# Mutating a minibinder against an NlpC/P60 domain

The target was an NlpC/P60 domain-containing protein from Pseudomonadota.

Target sequence: MSGADRIVAAARGWIGTPYRHQASHPGAGCDCLGLVRGVWREIAGAEPEVAPAYSRDWAEPQGQEALWEAARRHLIARHFHAALRPGEILLFRMREGAVAKHLGILSVAGSAPRFIHAYSGHGVIESQLTRPWSRRIVARFAFPFAFPTTDEEIS

Starting binder, the first parent: QRRRRRRRFLRRFRRLFRKLLSLRGKDRRAALRILRRILRLERRYGYYDEMLEDIYEDLKENPENFDDDILQAFMFYQYFKEFLQ

The predicted pose of the binder on its target:
Amino acid sequence: MSGADRIVAAARGWIGTPYRHQASHPGAGCDCLGLVRGVWREIAGAEPEVAPAYSRDWAEPQGQEALWEAARRHLIARHFHAALRPGEILLFRMREGAVAKHLGILSVAGSAPRFIHAYSGHGVIESQLTRPWSRRIVARFAFPFAFPTTDEEIS
Amino acid sequence: QRRRRRRRFLRRFRRLFRKLLSLRGKDRRAALRILRRILRLERRYGYYDEMLEDIYEDLKENPENFDDDILQAFMFYQYFKEFLQ
Repeated sequence: MSGADRIVAAARGWIGTPYRHQASHPGAGCDCLGLVRGVWREIAGAEPEVAPAYSRDWAEPQGQEALWEAARRHLIARHFHAALRPGEILLFRMREGAVAKHLGILSVAGSAPRFIHAYSGHGVIESQLTRPWSRRIVARFAFPFAFPTTDEEIS
Repeated sequence: QRRRRRRRFLRRFRRLFRKLLSLRGKDRRAALRILRRILRLERRYGYYDEMLEDIYEDLKENPENFDDDILQAFMFYQYFKEFLQ
């Protein structure tokens, strides 16, 4: 089973988890970062750092991209225009001028792509990556264990 | 004052989004009408964002995306509401 297959299977196991800010407990509660952290723990056994407490308006007063910078530290950046691959992590900016703070895990590639994410009021779900969603992607990442080593994965 | 104008916008915005969510899985044409009203409200108050227009156009062109587009619109509402507070 490939690293990508393991990631997607793990993420699908979280579907139905209620939304809870700063939580990462499958079936009990998580937010979008908590989902990514949980998948990491399930596959790698540990997380790379203890996540600091954060507000719902992450770095909004200063315009800091704290989530984006953390993703750059711990994940492998993907070329923005490369073909979508299941298991990659998508970072979204939901509004121009806001900090990018929504995450999802691509579950299906191809002509009708889908992703798994957590959001308030509905928990962890799998959604179609429709044009409104795809136009909000600002960065793409991979877990270190997602794909075989290639030139594309060397940072 | 900008705070008072912002609170009026948020009350109306919330009301329209409650109506929109109640139409999910039920009435696509009514949902399109509500989305147009939300877009007009955004322009009137100076809070326009391309996200809801993109959702509106996707829903018009791709009826099969109805449920997902409504969920995305609700997601936008939650992020936008937090942004304005």

Binding was never measured, and every structure and outcome described here came from computational prediction.

## 1. E50F+F76H

E50F+F76H was computed to be unfavorable. In the parent, E50 on helix 3 formed a salt bridge with target R135, which phenylalanine cannot do, while F76 on helix 4 had no consistent partner. The mutant could not be placed reliably on the target, and the parent was kept.

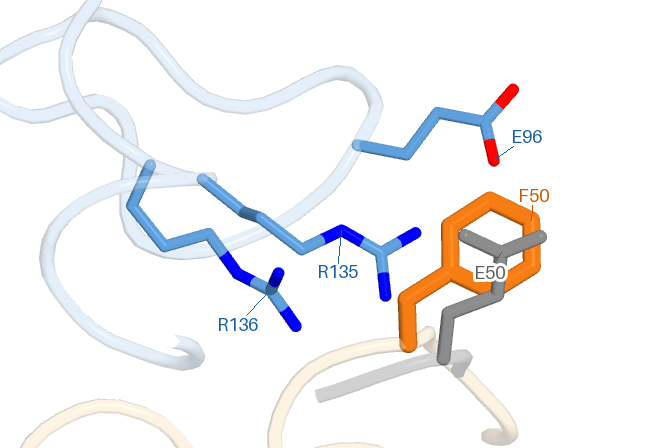
E50F near target E96, R135 and R136, with the old side chain gray, the new one orange and target residues blue. Only one of the repeated predictions is pictured each time, with dashes for its possible hydrogen bonds; the text follows the consensus of the predictions, so the two can differ.

## 2. D54E+Y79F

D54E+Y79F was predicted to be harmful. Binder D54, on helix 3, had paired with target R135 and R136, and Y79, on helix 4, had hydrogen-bonded to target H102. Lengthening the acid or removing the hydroxyl may have disturbed these contacts, but the mutant's binding mode was uncertain. It was dropped.

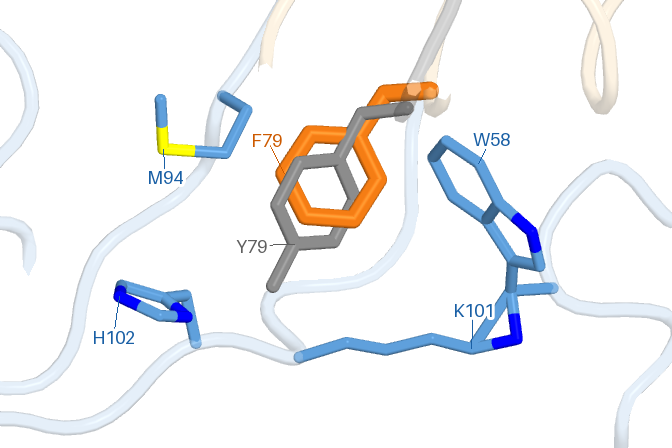
Y79F with target W58, M94, K101 and H102.

## 3. M51E+Y79L

M51E+Y79L was computed to be strongly unfavorable and was discarded. Binder M51, on helix 3, and Y79 had both rested against target M94. No dependable complex emerged, though a charge and a smaller side chain would plausibly cover that nonpolar residue poorly.

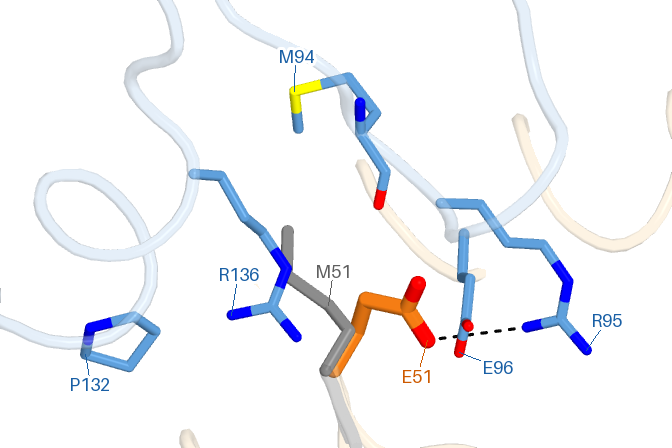
M51E with target M94, R95, E96, P132 and R136.

## 4. E50F+Y79F

The prediction for E50F+Y79F was harmful. This pairing removed the groups that bonded to target R135 and H102, and left the binder's position unresolved. Neither mutation was tried alone, so their effects could not be separated. The parent stayed.

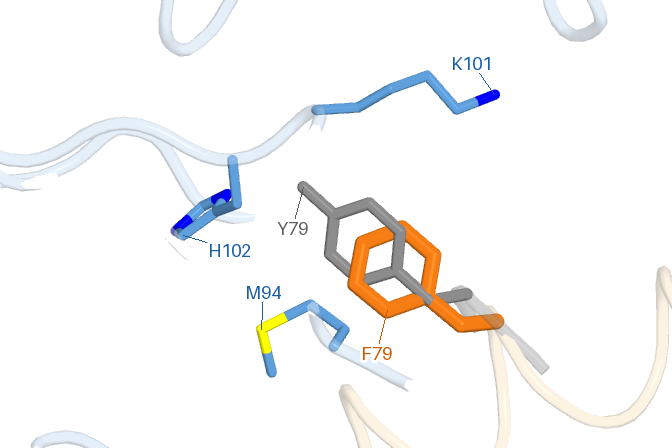
Y79F with target M94, K101 and H102.

## 5. Q72L+M75F

Q72L+M75F was computed to be strongly favorable and became the parent. On helix 4, L72 gave up glutamine's hydrogen bond to target T130 but still lay against P132 and W133. F75 kept methionine's contacts with target H102, Y119 and W133 and also reached M94.

Nonpolar side chains probably suited this ring-rich surface. The gain came although binder F74 lost its packing on target H122 and binder Y79 its hydrogen bond to H102, suggesting that neither was essential.

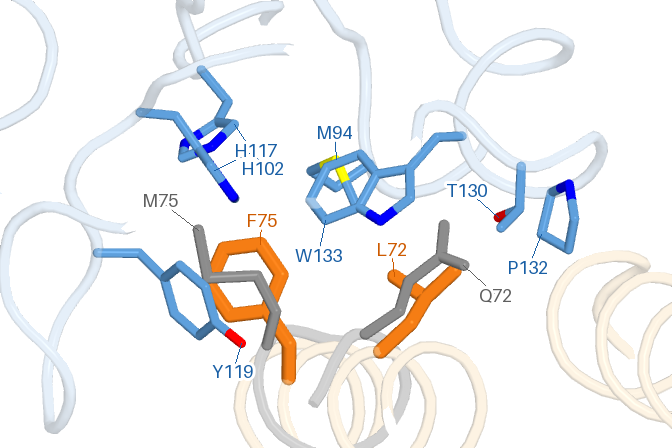
M75F and Q72L with target M94, H102, H117, Y119, T130, P132 and W133.

## 6. Y47Q+E50S

Y47Q+E50S was predicted to be helpful and was carried forward. In the loop before helix 3, Q47 grazed target R95, where tyrosine had made no lasting contact. S50 traded the salt bridge with target R135 for side-chain and backbone hydrogen bonds to R136, and binder D49 gained a hydrogen bond to the backbone of target E96. A small polar residue at 50 may have let this segment settle closer.

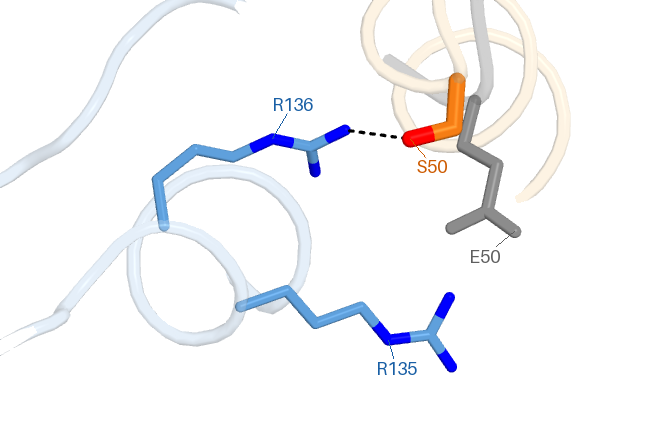
E50S with target R135 and R136.

## 7. F76M+F83Y

F76M+F83Y was computed to be highly unfavorable and was rejected. On helix 4, M76 only brushed target M94, while Y83 left phenylalanine's partner, target E60, and scarcely reached R95. Binder D49 also lost its contacts with target R95 and E96, and binder M51 its packing on M94. These indirect losses may account for the decline.

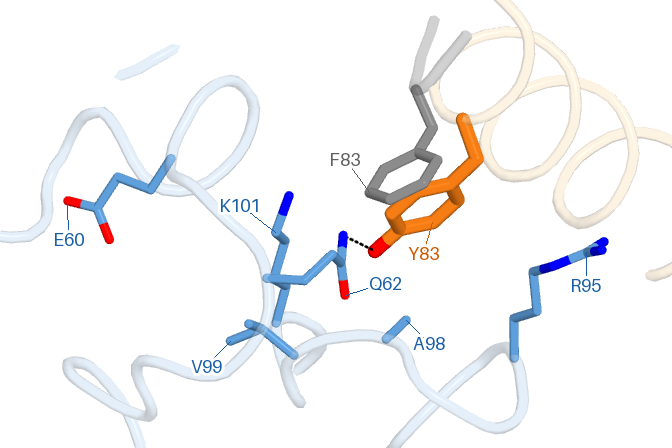
F83Y with target E60, Q62, R95, A98, V99 and K101.

## 8. F80E+F83R

F80E+F83R was computed to be favorable, giving a new parent. On helix 4, E80 preserved the packing against target R95 and added a salt bridge, while binder Q47 gained a backbone hydrogen bond to the same arginine. R83 also lay against R95, despite their like charges. The salt bridge was the likelier benefit, though it was not isolated.

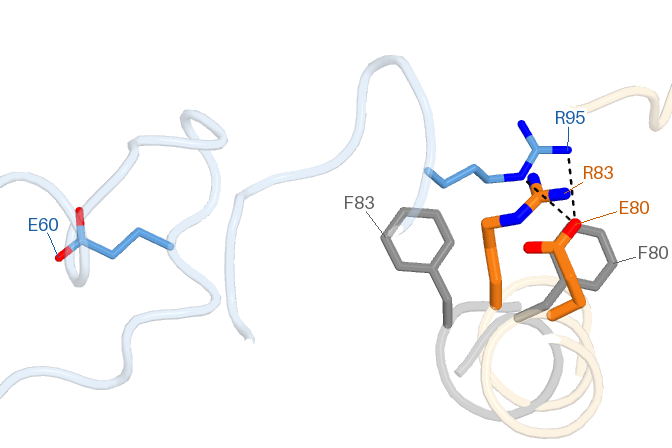
F83R and F80E with target E60 and R95.

## 9. D49P+L71V

D49P+L71V was predicted to be very harmful, and no trustworthy complex was obtained. The binder's loop residue D49 had engaged target R95 and the E96 backbone, and L71 on helix 4 had leaned on target H122. Proline constrains a loop and lacks polar side-chain atoms, while valine has less reach, so either could have contributed. The parent was retained.

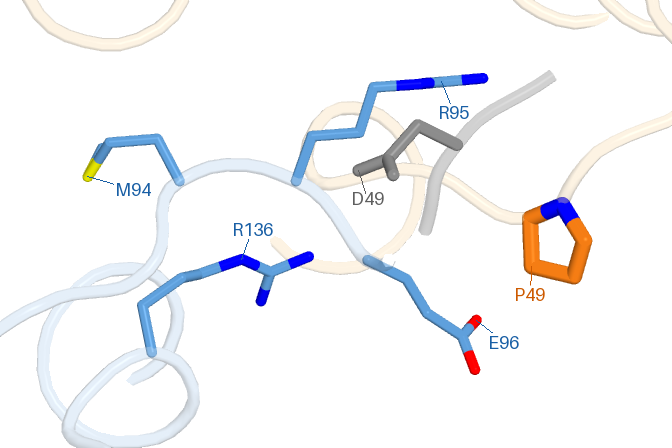
D49P with target M94, R95, E96 and R136.

## 10. L59S+L71M

L59S+L71M was predicted to be harmless but brought no gain, and was not adopted. Binder position 59, on helix 3, had no regular target contact with either residue. M71 kept the packing on target H122 and added packing and a backbone hydrogen bond with Y119. Extra contacts did not guarantee a better design.

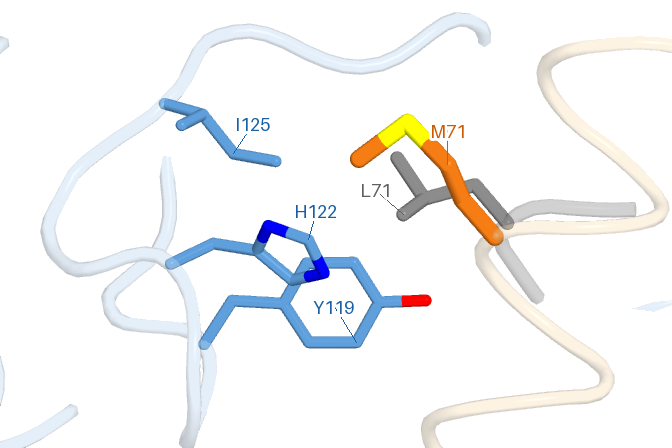
L71M with target Y119, H122 and I125.

## 11. E57R+D69N

E57R+D69N was computed to be neutral, leaving the parent in place. Binder position 57, on helix 3, stayed clear of the target, and position 69, on helix 4, still only skimmed target T130 and P132. Their peripheral location probably explained the tolerance to altered charge.

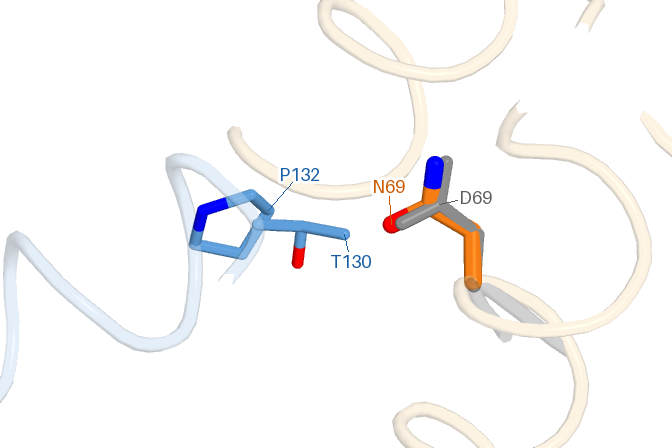
D69N with target T130 and P132.

## 12. S50E+L71I

S50E+L71I was computed to be unfavorable and was set aside. Restoring binder E50 recovered the salt bridge with target R135 at the cost of the hydrogen bond to R136. I71 packed against target Y119 instead of H122. The result was consistent with a preference for serine at 50, although isoleucine's branching could also have mattered.

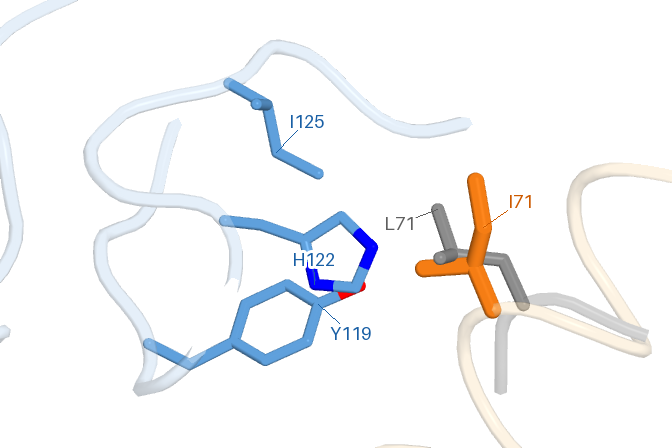
L71I with target Y119, H122 and I125.

## 13. Q47Y+N65Q

For Q47Y+N65Q, the predicted effect was severely harmful. Returning to binder Y47 removed the backbone hydrogen bond to target R95. On helix 4, the longer Q65 touched target Q128 and T130 but lost asparagine's hydrogen bond to Q128. A new bond from binder Y79 to target E60 apparently did not compensate, and the parent stood.

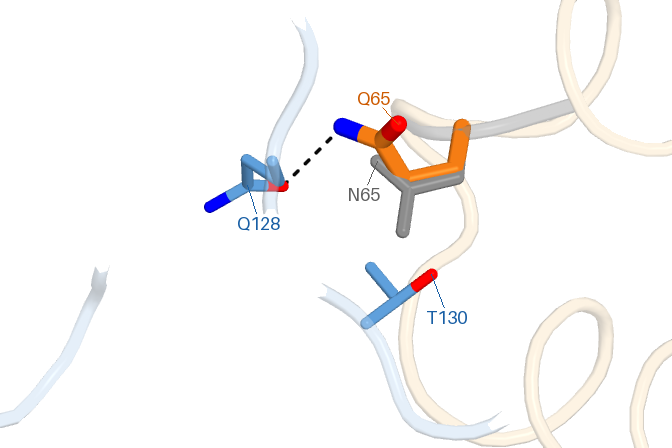
N65Q with target Q128 and T130, with the old binder laid onto the new pose.

## 14. L71M+F74D

L71M+F74D was computed to be neither favorable nor unfavorable, so it was not kept. Binder M71 again engaged target Y119 and H122. On helix 4, D74 hydrogen-bonded to H122, which phenylalanine had hardly touched. This edge of the interface seemed to accept either a ring or an acid.

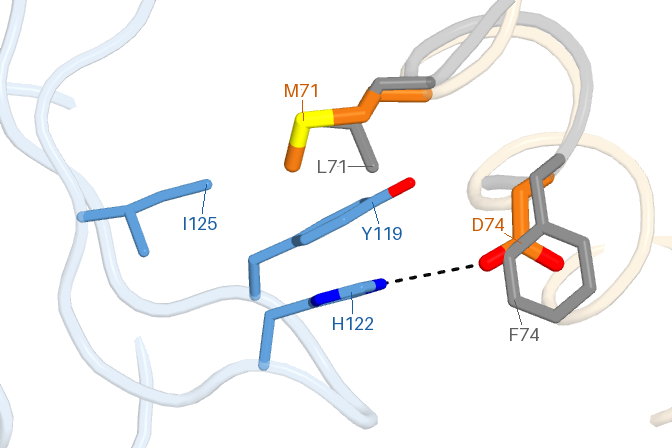
L71M and F74D with target Y119, H122 and I125.

## 15. S50Y+E80Y

S50Y+E80Y was predicted to be very harmful and was abandoned. Bulky rings replaced the serine that bonded to target R136 and the glutamate that paired with R95. Loss of those polar contacts was a plausible cause, but the mutant's placement was too uncertain to show it.

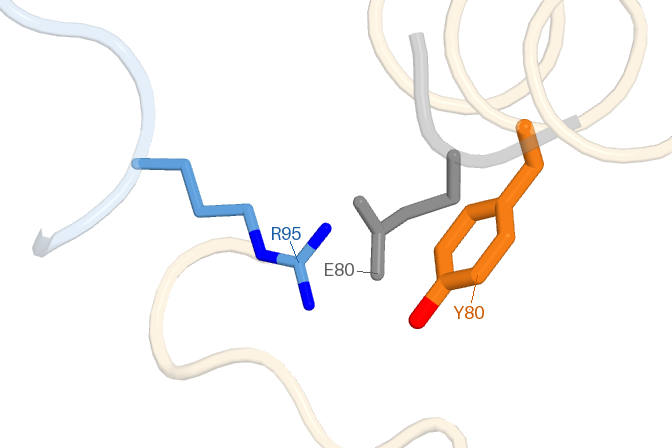
E80Y with target R95.

## 16. D54P+E80M

D54P+E80M was computed to be strongly unfavorable, and the parent remained. The mutations removed the acids that paired with target R135, R136 and R95, and proline probably also strained helix 3. No reliable binding mode was found.

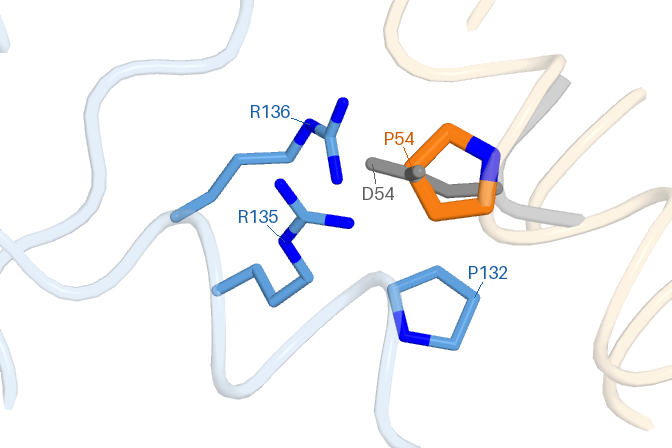
D54P with target P132, R135 and R136, with the mutant laid onto the parent's pose.

## What the predictions favor

The best design was mutant 8, which carried Y47Q+E50S+Q72L+M75F+F80E+F83R. It was computed to be far more favorable than the start, with a confidently modelled interface.

Final binder: QRRRRRRRFLRRFRRLFRKLLSLRGKDRRAALRILRRILRLERRYGQYDSMLEDIYEDLKENPENFDDDILLAFFFYQYEKERLQ

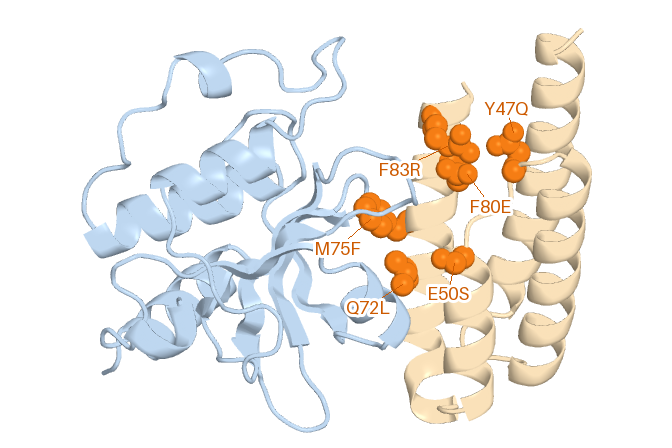
The final complex, with the target pale blue, the binder pale orange and side chains that differ from the start as orange spheres.

The predictions favored a nonpolar center: leucine at binder position 72 against target P132 and W133, phenylalanine at 75 among M94, H102, Y119 and W133, and M51 and Y79 covering M94. At 71, leucine or methionine served against target H122.

Around that center, they favored polar partners for the target's arginines: binder D54 for R135 and R136, S50 for R136, and E80 and the Q47 backbone for R95. Short polar side chains at 49 and 65 bonded to the target's E96 backbone and Q128, respectively. Binder positions 57, 59, 69 and 74 appeared tolerant.

Since mutations came in pairs, the cautions are inferences. The predictions argued against aromatic residues at 50, proline at 49 or 54, valine or isoleucine at 71, a charge at 51, replacing Y79, and giving up the acid at 80.